# Antibody variants against the growth inhibitor PemK

An arginine on one strand of the bacterial growth inhibitor PemK marks this site, where it meets aromatic, polar and acidic side chains from the light chain of an antibody Fv. All structures and binding outcomes here come from computation, not experiment.

Target sequence: MASFEQGDVVRVPFPYTNRPTRQARPALVVSKDNAEEGFGLLWVVMITSAENRGWPDDVLIADLAGTGLPVASVIRPAKIATLEVADVSRLGRVPENVRKAVIQAIEKRLS

Starting Fv: VH: EVTLKESGPALVKPTQTLTLTCTFSGFSLSTSGIGVGWIRQPPGKALEWLANIFGNDTKGYNPSLKNRLTISKDTSKNQVVLTMTNMDPVDTATYYCARVVSYAIDVWGQGTMVTVSS VL: DIQMTQSPSSLSASVGDRVTITCLASEDFDDTVAWYQQKPGKAPKLLIYATDKLQSGVPSRFSGSGSGTDYTLTISSLQPEDFATYYCQQSNVFILTFGGGTKVEIK

Predicted starting complex, target first:
């Protein structure tokens, strides 16, 4: 079973409908690495183009080193989803300051 | 000046593998946010995206065709190569290579017509 | 699959008309949209990128708008050279999808 950590940049299948063909998207893992307690599930937030219009809590990924992303992007905490670990592959990681900013944005929405 | 040019066979028989080469100039795939893609258009029909490749070797494939497509690059030659297996007459189309900047296609090659018939 | 439903499939208009073409994405990911113009026998040409940004060298009568699932290309005053087929396109780094096209013909 592959293990993922909060802050990992991942390639995910698109889980929006029961379709026979899945489309890939980039996403950020926001759940903690706890595969036994996670029941093989991850929480992810969507990644889109940095040229996309900014939602209030978007977090910019300008420094692409180590992320596995080929283009400047934003993380959109408002677009959260639950995925099966088996469907996910790792691309890289975001810097710590980006990870923390995303988690803070999510916590703000939950409190 | 940015240019891209497609090369490959004009005629392919059913079941054969098509190999198309995109030779480009005026840019480098090493630049962040730059990729090369392949798009086809059957006569009188809509554009259909096939595959992209970026300089960091990130690849994307049309999900309907992913088992038939392979995209690769040769940075020393400024070339991108597409292979498509098990060709069928329905695959008759004009094939374009094009520069991808972020999420849009800003420069297109002139296209090459590929006919699939016995 | 992300699908772009483009409408209308064709339209007839006169020089000077305001023309509006619509694309609907099958899912609300709010990804950016690009618009292309294609004349017979020619490769497509980029008009609009990032949903609403005009490509260099494209006349200002072209504009793009939209968010969520609904995206629009507008030609504010149709010119003779604008009779062509138009395509919308949405993508992320792994997937790119075109709409079915809209043919704009002279009335």
């Amino acid at each position: 079973m592959a293990s993922f950590e909060q802050g990992d940049v991942v390639r995910v299948p698109f889980p929006y409908t029961n379709r026979p063909t899945r489309q890939a998207r980039p996403a950020l893992v926001v759940s903690k690495d706890n595969a036994e307690e996670g029941f093989g599930l991850l929480w992810v937030v969507m990644i889109t183009s940095a040229e996309n219009r900014g939602w209030p809590d978007d977090v910019l990924i300008a420094d692409l080193a180590g992320t596995g992303l080929p283009v400047a992007s934003v993380i959109r905490p408002a677009k959260i989803a639950t995925l099966e670990v088996a469907d996910v592959s790792r691309l890289g990681r975001v810097p710590e300051n980006v990870r923390k900013a995303v988690i803070q944005a999510i916590e703000k929405r939950l409190s | 000046e940015v240019t891209l040019k497609e090369s490959g066979p004009a005629l392919v028989k059913p079941t054969q593998t098509l190999t198309l080469t995109c030779t480009f100039s005026g840019f480098s795939l090493s630049t962040s946010g730059i990729g090369v893609g392949w798009i086809r258009q059957p006569p009188g029909k809509a554009l259909e995206w096939l595959a992209n490749i970026f300089g960091n070797d990130t690849k994307g494939y049309n999900p309907s065709l992913k088992n038939r497509l392979t995209i690769s690059k040769d940075t020393s030659k400024n070339q991108v190569v597409l292979t498509m297996t098990n060709m069928d007459p329905v695959d008759t189309a004009t094939y374009y290579c094009a520069r991808v900047v972020s999420y849009a296609i800003d420069v297109w090659g002139q296209g090459t017509m590929v006919t699939v018939s016995s | 699959d992300i699908q772009m439903t483009q409408s209308p499939s064709s339209l007839s208009a006169s020089v000077g008309d305001r023309v509006t073409i619509t694309c609907l994405a099958s899912e609300d990911f709010d990804d950016t949209v690009a618009w292309y113009q294609q004349k017979p026998g020619k490769a497509p040409k980029l008009l609009i990128y990032a949903t609403d940004k005009l490509q260099s060298g494209v006349p200002s009568r072209f504009s793009g708008s939209g968010s969520g699932t609904d995206y629009t290309l507008t030609i504010s005053s149709l010119q003779p050279e604008d009779f062509a087929t138009y395509y919308c396109q949405q993508s992320n780094v792994f997937i790119l999808t075109f709409g079915g096209g809209t043919k704009v013909e002279i009335k």

Numbering is sequential along each chain. Antibody residues are labelled heavy or light, and all others belong to PemK. At the start, the light chain covers that arginine, Arg25, and its neighbours, while the heavy chain meets the loop bearing Pro70 and Val71. Each variant is built on and compared with the baseline, the best design so far.

Variant 1. Light D52E/F94Y changes a CDR-L2 aspartate with no lasting contact and a CDR-L3 phenylalanine nestled among Arg11, Ala24, Arg25, Pro26 and Leu91. Computed binding goes down. The glutamate stays unengaged, and the tyrosine keeps only Arg11 and Pro26, suggesting that its hydroxyl fits this pocket poorly.

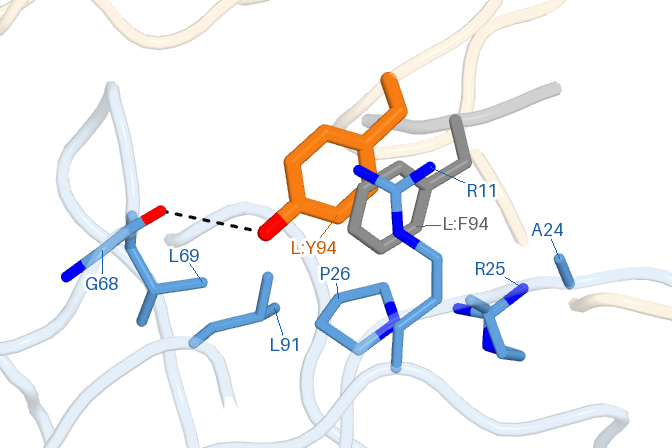
Light F94Y, with the old side chain gray, the new one orange and PemK residues, including Arg11, Pro26 and Leu91, blue. Here and below, any dashes link polar atoms that lie close in one sampled model; some don't hold up in repeat predictions, and the text doesn't count them.

Variant 2. Heavy S102K and light I95E replace a CDR-H3 serine that grazes Glu51 and Val71 and a CDR-L3 isoleucine resting on Gln23. The pair scores above the baseline and is carried forward. The lysine lies against Glu51, while the glutamate keeps Gln23 and hydrogen-bonds to the Ala24 backbone. Either the complementary charge or the new bond could be responsible.

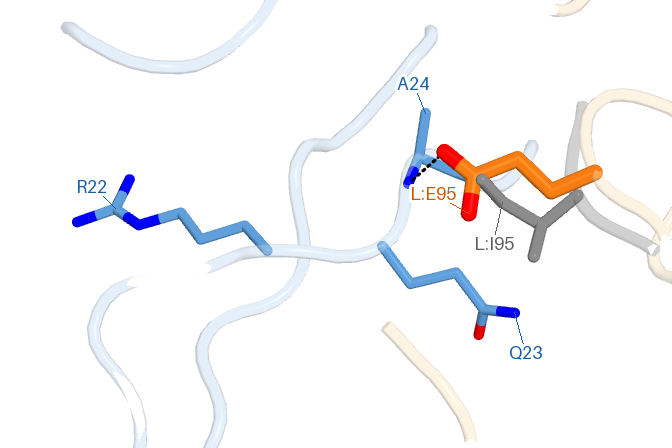
Light I95E beside PemK Arg22, Gln23 and Ala24.

Variant 3. Heavy G55F adds a ring at an unengaged CDR-H2 position, and light E95D shortens the acid that meets Gln23 and Ala24. Predicted binding is stronger, and both mutations are kept. The phenylalanine covers Leu64 and Pro70, nearby heavy Asn56 and Thr58 gain hydrogen bonds to that loop's backbone, and the aspartate preserves the glutamate's contacts. Burial of nonpolar surface plausibly contributes, though neither mutation is tested alone.

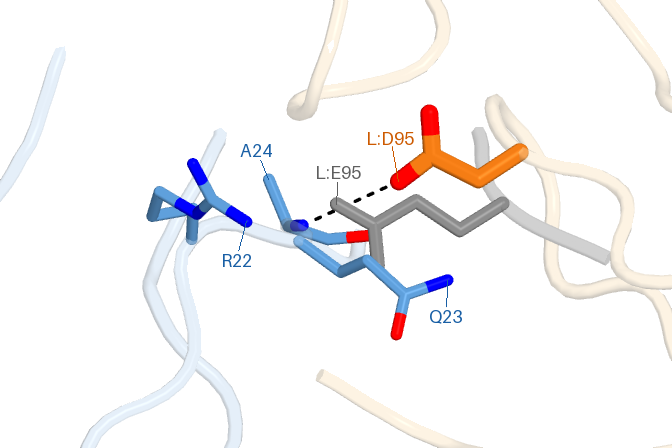
Light E95D with PemK Arg22, Gln23 and Ala24.

Variant 4. Heavy F55L and light F29H replace the ring on Leu64 and Pro70 and a CDR-L1 ring that brushes Phe14 and Arg25. The result is a large predicted loss. The histidine makes similarly faint contacts, but the leucine finds no steady partner, so losing the cover over Leu64 and Pro70 is the likelier cause.

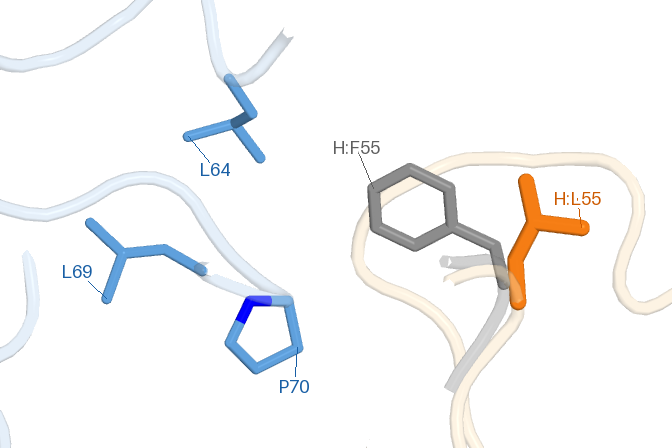
Heavy F55L near PemK Leu64, Leu69 and Pro70.

Variant 5. Light E27P/D95E alters a CDR-L1 glutamate lying against Thr17 and lengthens the acid at Gln23 and Ala24. This variant scores below the baseline. Proline leaves Thr17, and the new glutamate misses the Ala24 bond. Since glutamate makes that bond in variant 2, its length alone seems an incomplete explanation.

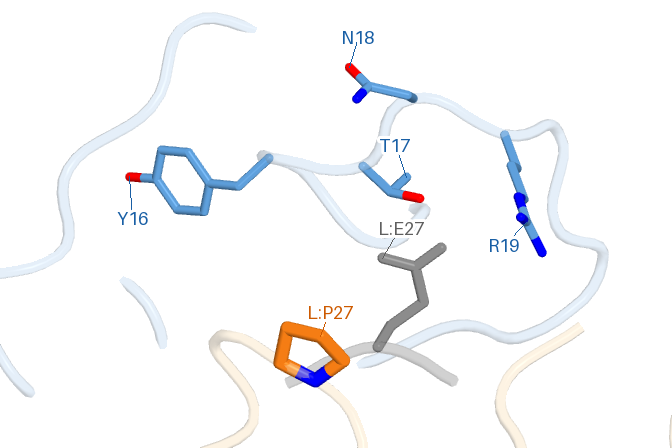
Light E27P by the PemK stretch from Tyr16 to Arg19.

Variant 6. Heavy S32A/Y103L changes a CDR-H1 serine just within reach of Leu64 and a CDR-H3 tyrosine against Ser49 and Val71. Computed binding goes up, making this the new baseline. The alanine has no steady contact and the leucine keeps Val71, while light Asp31 gains a bond to the Ser49 backbone and light Thr32 meets Glu51. The smaller side chain may let CDR-L1 settle closer.

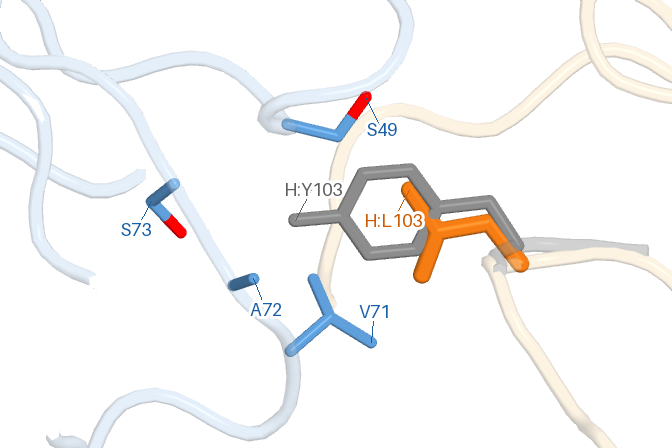
Heavy Y103L with PemK Ser49, Val71, Ala72 and Ser73.

Variant 7. Heavy F54V/K59Q, both in CDR-H2, replaces a ring on Pro70 and a lysine whose backbone bonds to Arg11. Predicted binding is much weaker. Valine still touches Pro70, but the Arg11 bond disappears, as does one from heavy Pro63 to Arg22. Thinner cover of Pro70 and the lost bonds may both matter.

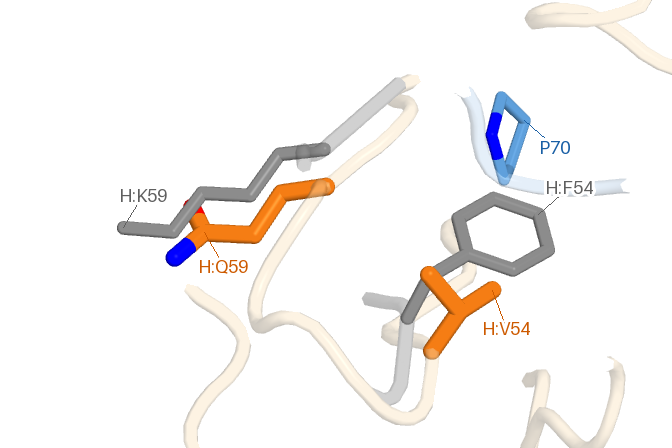
Heavy F54V/K59Q with PemK Pro70.

Variant 8. Light A50K/D95T changes a CDR-L2 alanine against Glu51 and the CDR-L3 aspartate, which now only skims Gln23 and Ala24. The pair is predicted to be strongly deleterious. Lysine retains Glu51 and threonine bonds to Gln23, but light Asp30 loses its Arg25 salt bridge and Thr48 bond. The cost may therefore come indirectly, through CDR-L1.

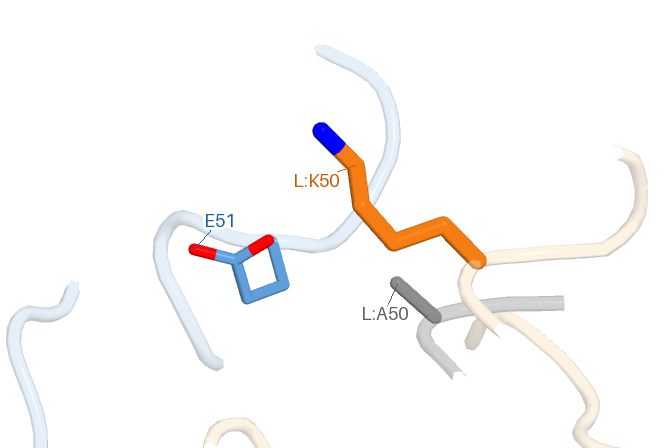
Light A50K beside PemK Glu51.

Variant 9. Heavy T58I removes a CDR-H2 hydroxyl bonded to the Gly68 backbone, while light F94Y revisits the pocket around Pro26. Computed binding falls. Isoleucine touches Gly68 and Pro70 without the bond, and tyrosine trades Ala24 for Pro70. Extra packing apparently does not repay what is lost.

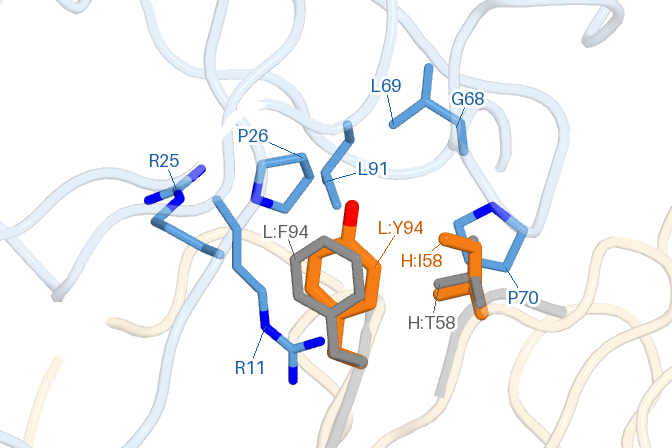
Light F94Y and heavy T58I among PemK Arg11, Pro26, Gly68 and Pro70.

Variant 10. Light N92V/F94A replaces a CDR-L3 asparagine that touches Phe14 and bonds to the Ala24 backbone, along with the same pocket's phenylalanine. A predicted loss follows. Valine meets Phe14 and Arg25 without the bond, and alanine merely grazes Pro70. The vacated pocket is a likely cause.

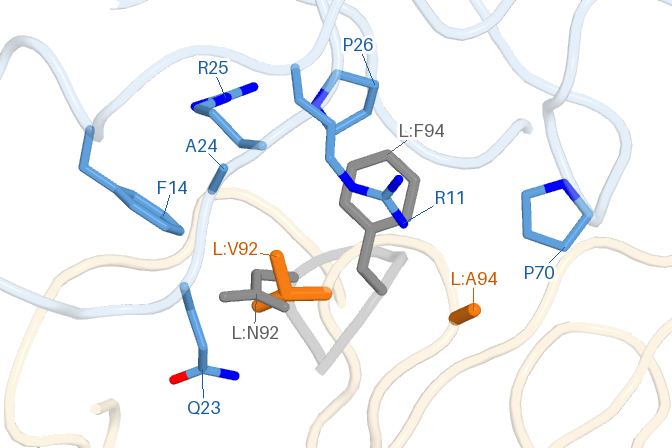
Light N92V/F94A with PemK Phe14, Ala24, Arg25 and Pro26.

Variant 11. Heavy N56T and light D31Y change a CDR-H2 asparagine bonded to the Leu69 backbone and a CDR-L1 aspartate bonded to Thr48 and Ser49. Predicted binding is weaker. Threonine rests on Gly68 and tyrosine hardly reaches Asn52, so the missing hydrogen bonds probably account for the decline.

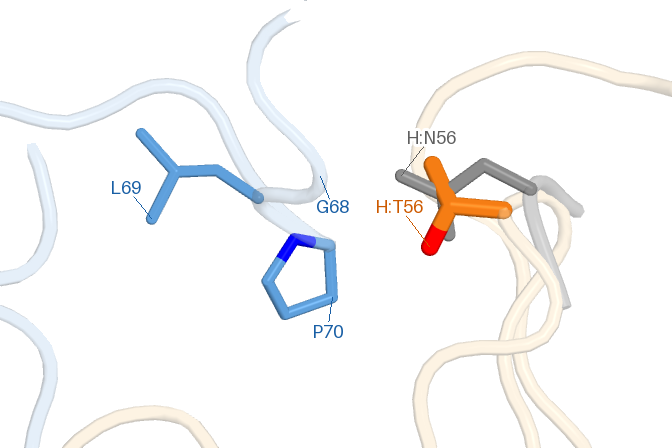
Heavy N56T by PemK Gly68, Leu69 and Pro70.

Variant 12. Heavy N56R and light D31T vary the same partners of Leu69, Thr48 and Ser49. The combination scores below the baseline. Arginine only brushes Leu64, Ala65 and Gly66, and threonine skims Asn52. The same bonds vanish, suggesting that polarity without suitable geometry is insufficient.

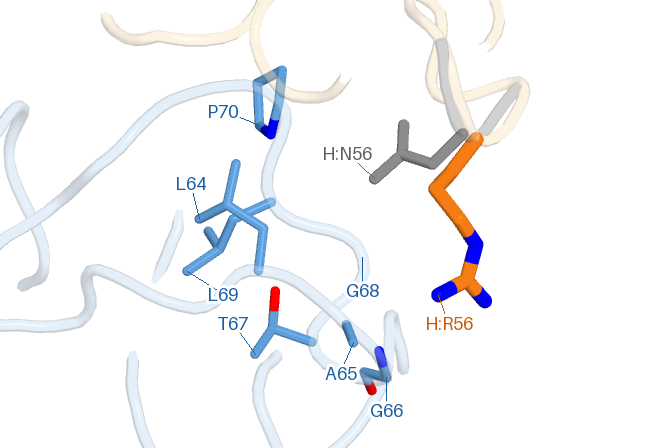
Heavy N56R along the PemK loop from Leu64 to Pro70.

Variant 13. Heavy L103M and light N92F replace the leucine on Val71 and the asparagine at Phe14 and Ala24. The pair is predicted to be neutral, and the baseline stays. Methionine keeps Val71, while phenylalanine lies against Phe14 and Gln23, perhaps offsetting the lost Ala24 bond.

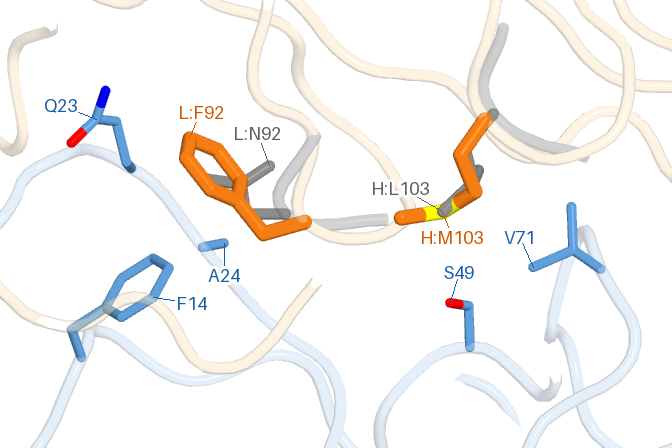
Light N92F and heavy L103M with PemK Phe14, Gln23 and Val71.

Variant 14. Light T32N/N92E changes a CDR-L1 threonine against Glu51 and Asn52 and, again, the asparagine at Phe14 and Ala24. Computed binding goes down. Glutamate forms a salt bridge with Arg25 but lacks the Ala24 bond, the new asparagine makes only glancing contacts, and light Lys53 loses its bridge to Glu51. These losses seem to outweigh the new charge pair.

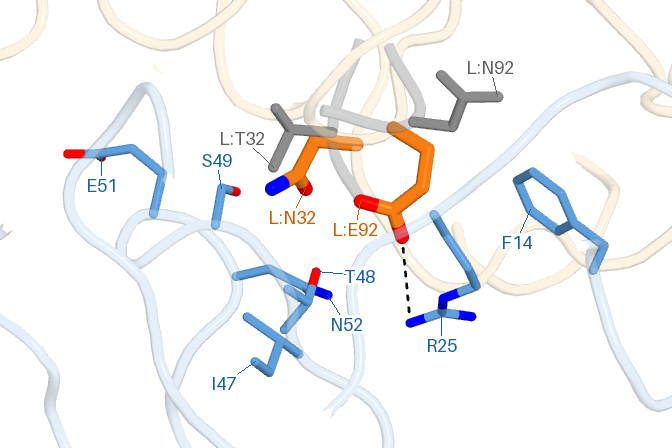
Light T32N/N92E with PemK Phe14, Arg25, Glu51 and Asn52.

Variant 15. Heavy N56D and light E27Y replace the amide bonded to Leu69 and the glutamate on Thr17. The outcome is a predicted loss. Tyrosine shifts to Phe14 and Pro15, the aspartate loses the Leu69 bond, and heavy Thr58 and Lys59 lose their hydrogen bonds too. Aspartate lacks asparagine's hydrogen-bond donor, which may loosen CDR-H2.

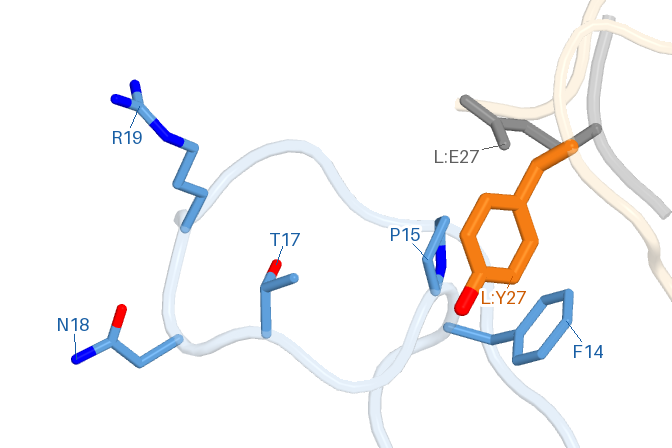
Light E27Y near PemK Phe14, Pro15 and Thr17.

Variant 16. Heavy F54I and light D31E change a ring on Pro70 and the acid bonded to Thr48 and Ser49. The variant scores far below the baseline. Both new residues keep those partners, although light Thr32 and Ala50 lose Glu51. The longer acid may displace its neighbours, but the contacts do not readily explain so large a drop.

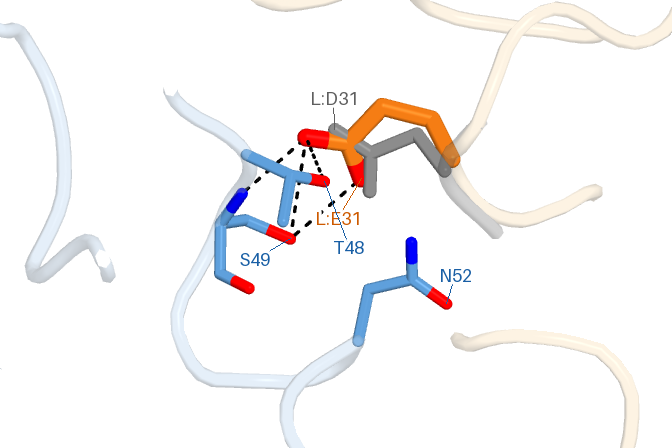
Light D31E with PemK Thr48, Ser49 and Asn52.

The best design overall is variant 6, carrying heavy S32A/G55F/S102K/Y103L and light I95D. Its predicted binding is far stronger than that of the starting Fv, and its interface is modelled with confidence.

Final Fv: VH: EVTLKESGPALVKPTQTLTLTCTFSGFSLSTAGIGVGWIRQPPGKALEWLANIFFNDTKGYNPSLKNRLTISKDTSKNQVVLTMTNMDPVDTATYYCARVVKLAIDVWGQGTMVTVSS VL: DIQMTQSPSSLSASVGDRVTITCLASEDFDDTVAWYQQKPGKAPKLLIYATDKLQSGVPSRFSGSGSGTDYTLTISSLQPEDFATYYCQQSNVFDLTFGGGTKVEIK

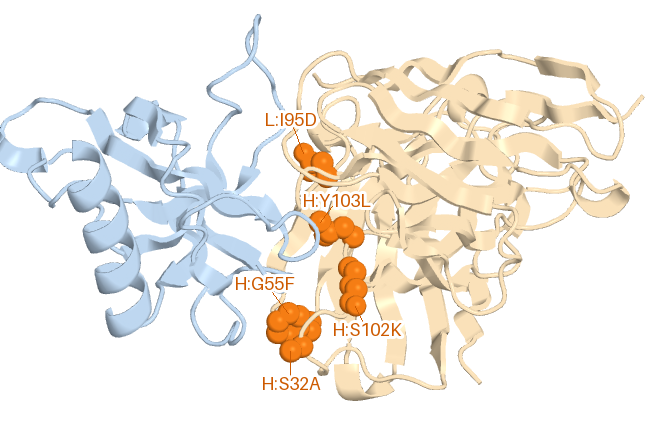
The final complex, with PemK pale blue, the antibody pale orange and side chains that differ from the start as orange spheres.

Because mutations come in pairs, preferences at single positions remain inferences. On PemK's Leu64 to Val71 loop, the predictions favor aromatic cover from heavy Phe54 and Phe55, hydrogen bonds to the target backbone from heavy Asn56 and Thr58, and leucine or perhaps methionine at heavy 103. Around Arg25, they favor light Phe94 in the pocket beside Pro26, light Asp30 facing Arg25, Arg76 and Lys79, and light Asp31 bonded to Thr48 and Ser49. A short acid suits light 95, and heavy Lys102 complements Glu51. Light 92 appears to accept phenylalanine as well as asparagine.

The predictions disfavor swapping the CDR-H2 rings for aliphatic side chains, adding a hydroxyl to light Phe94 or truncating it, replacing heavy Asn56 or light Asp31, and gaining a new contact at the expense of established hydrogen bonds.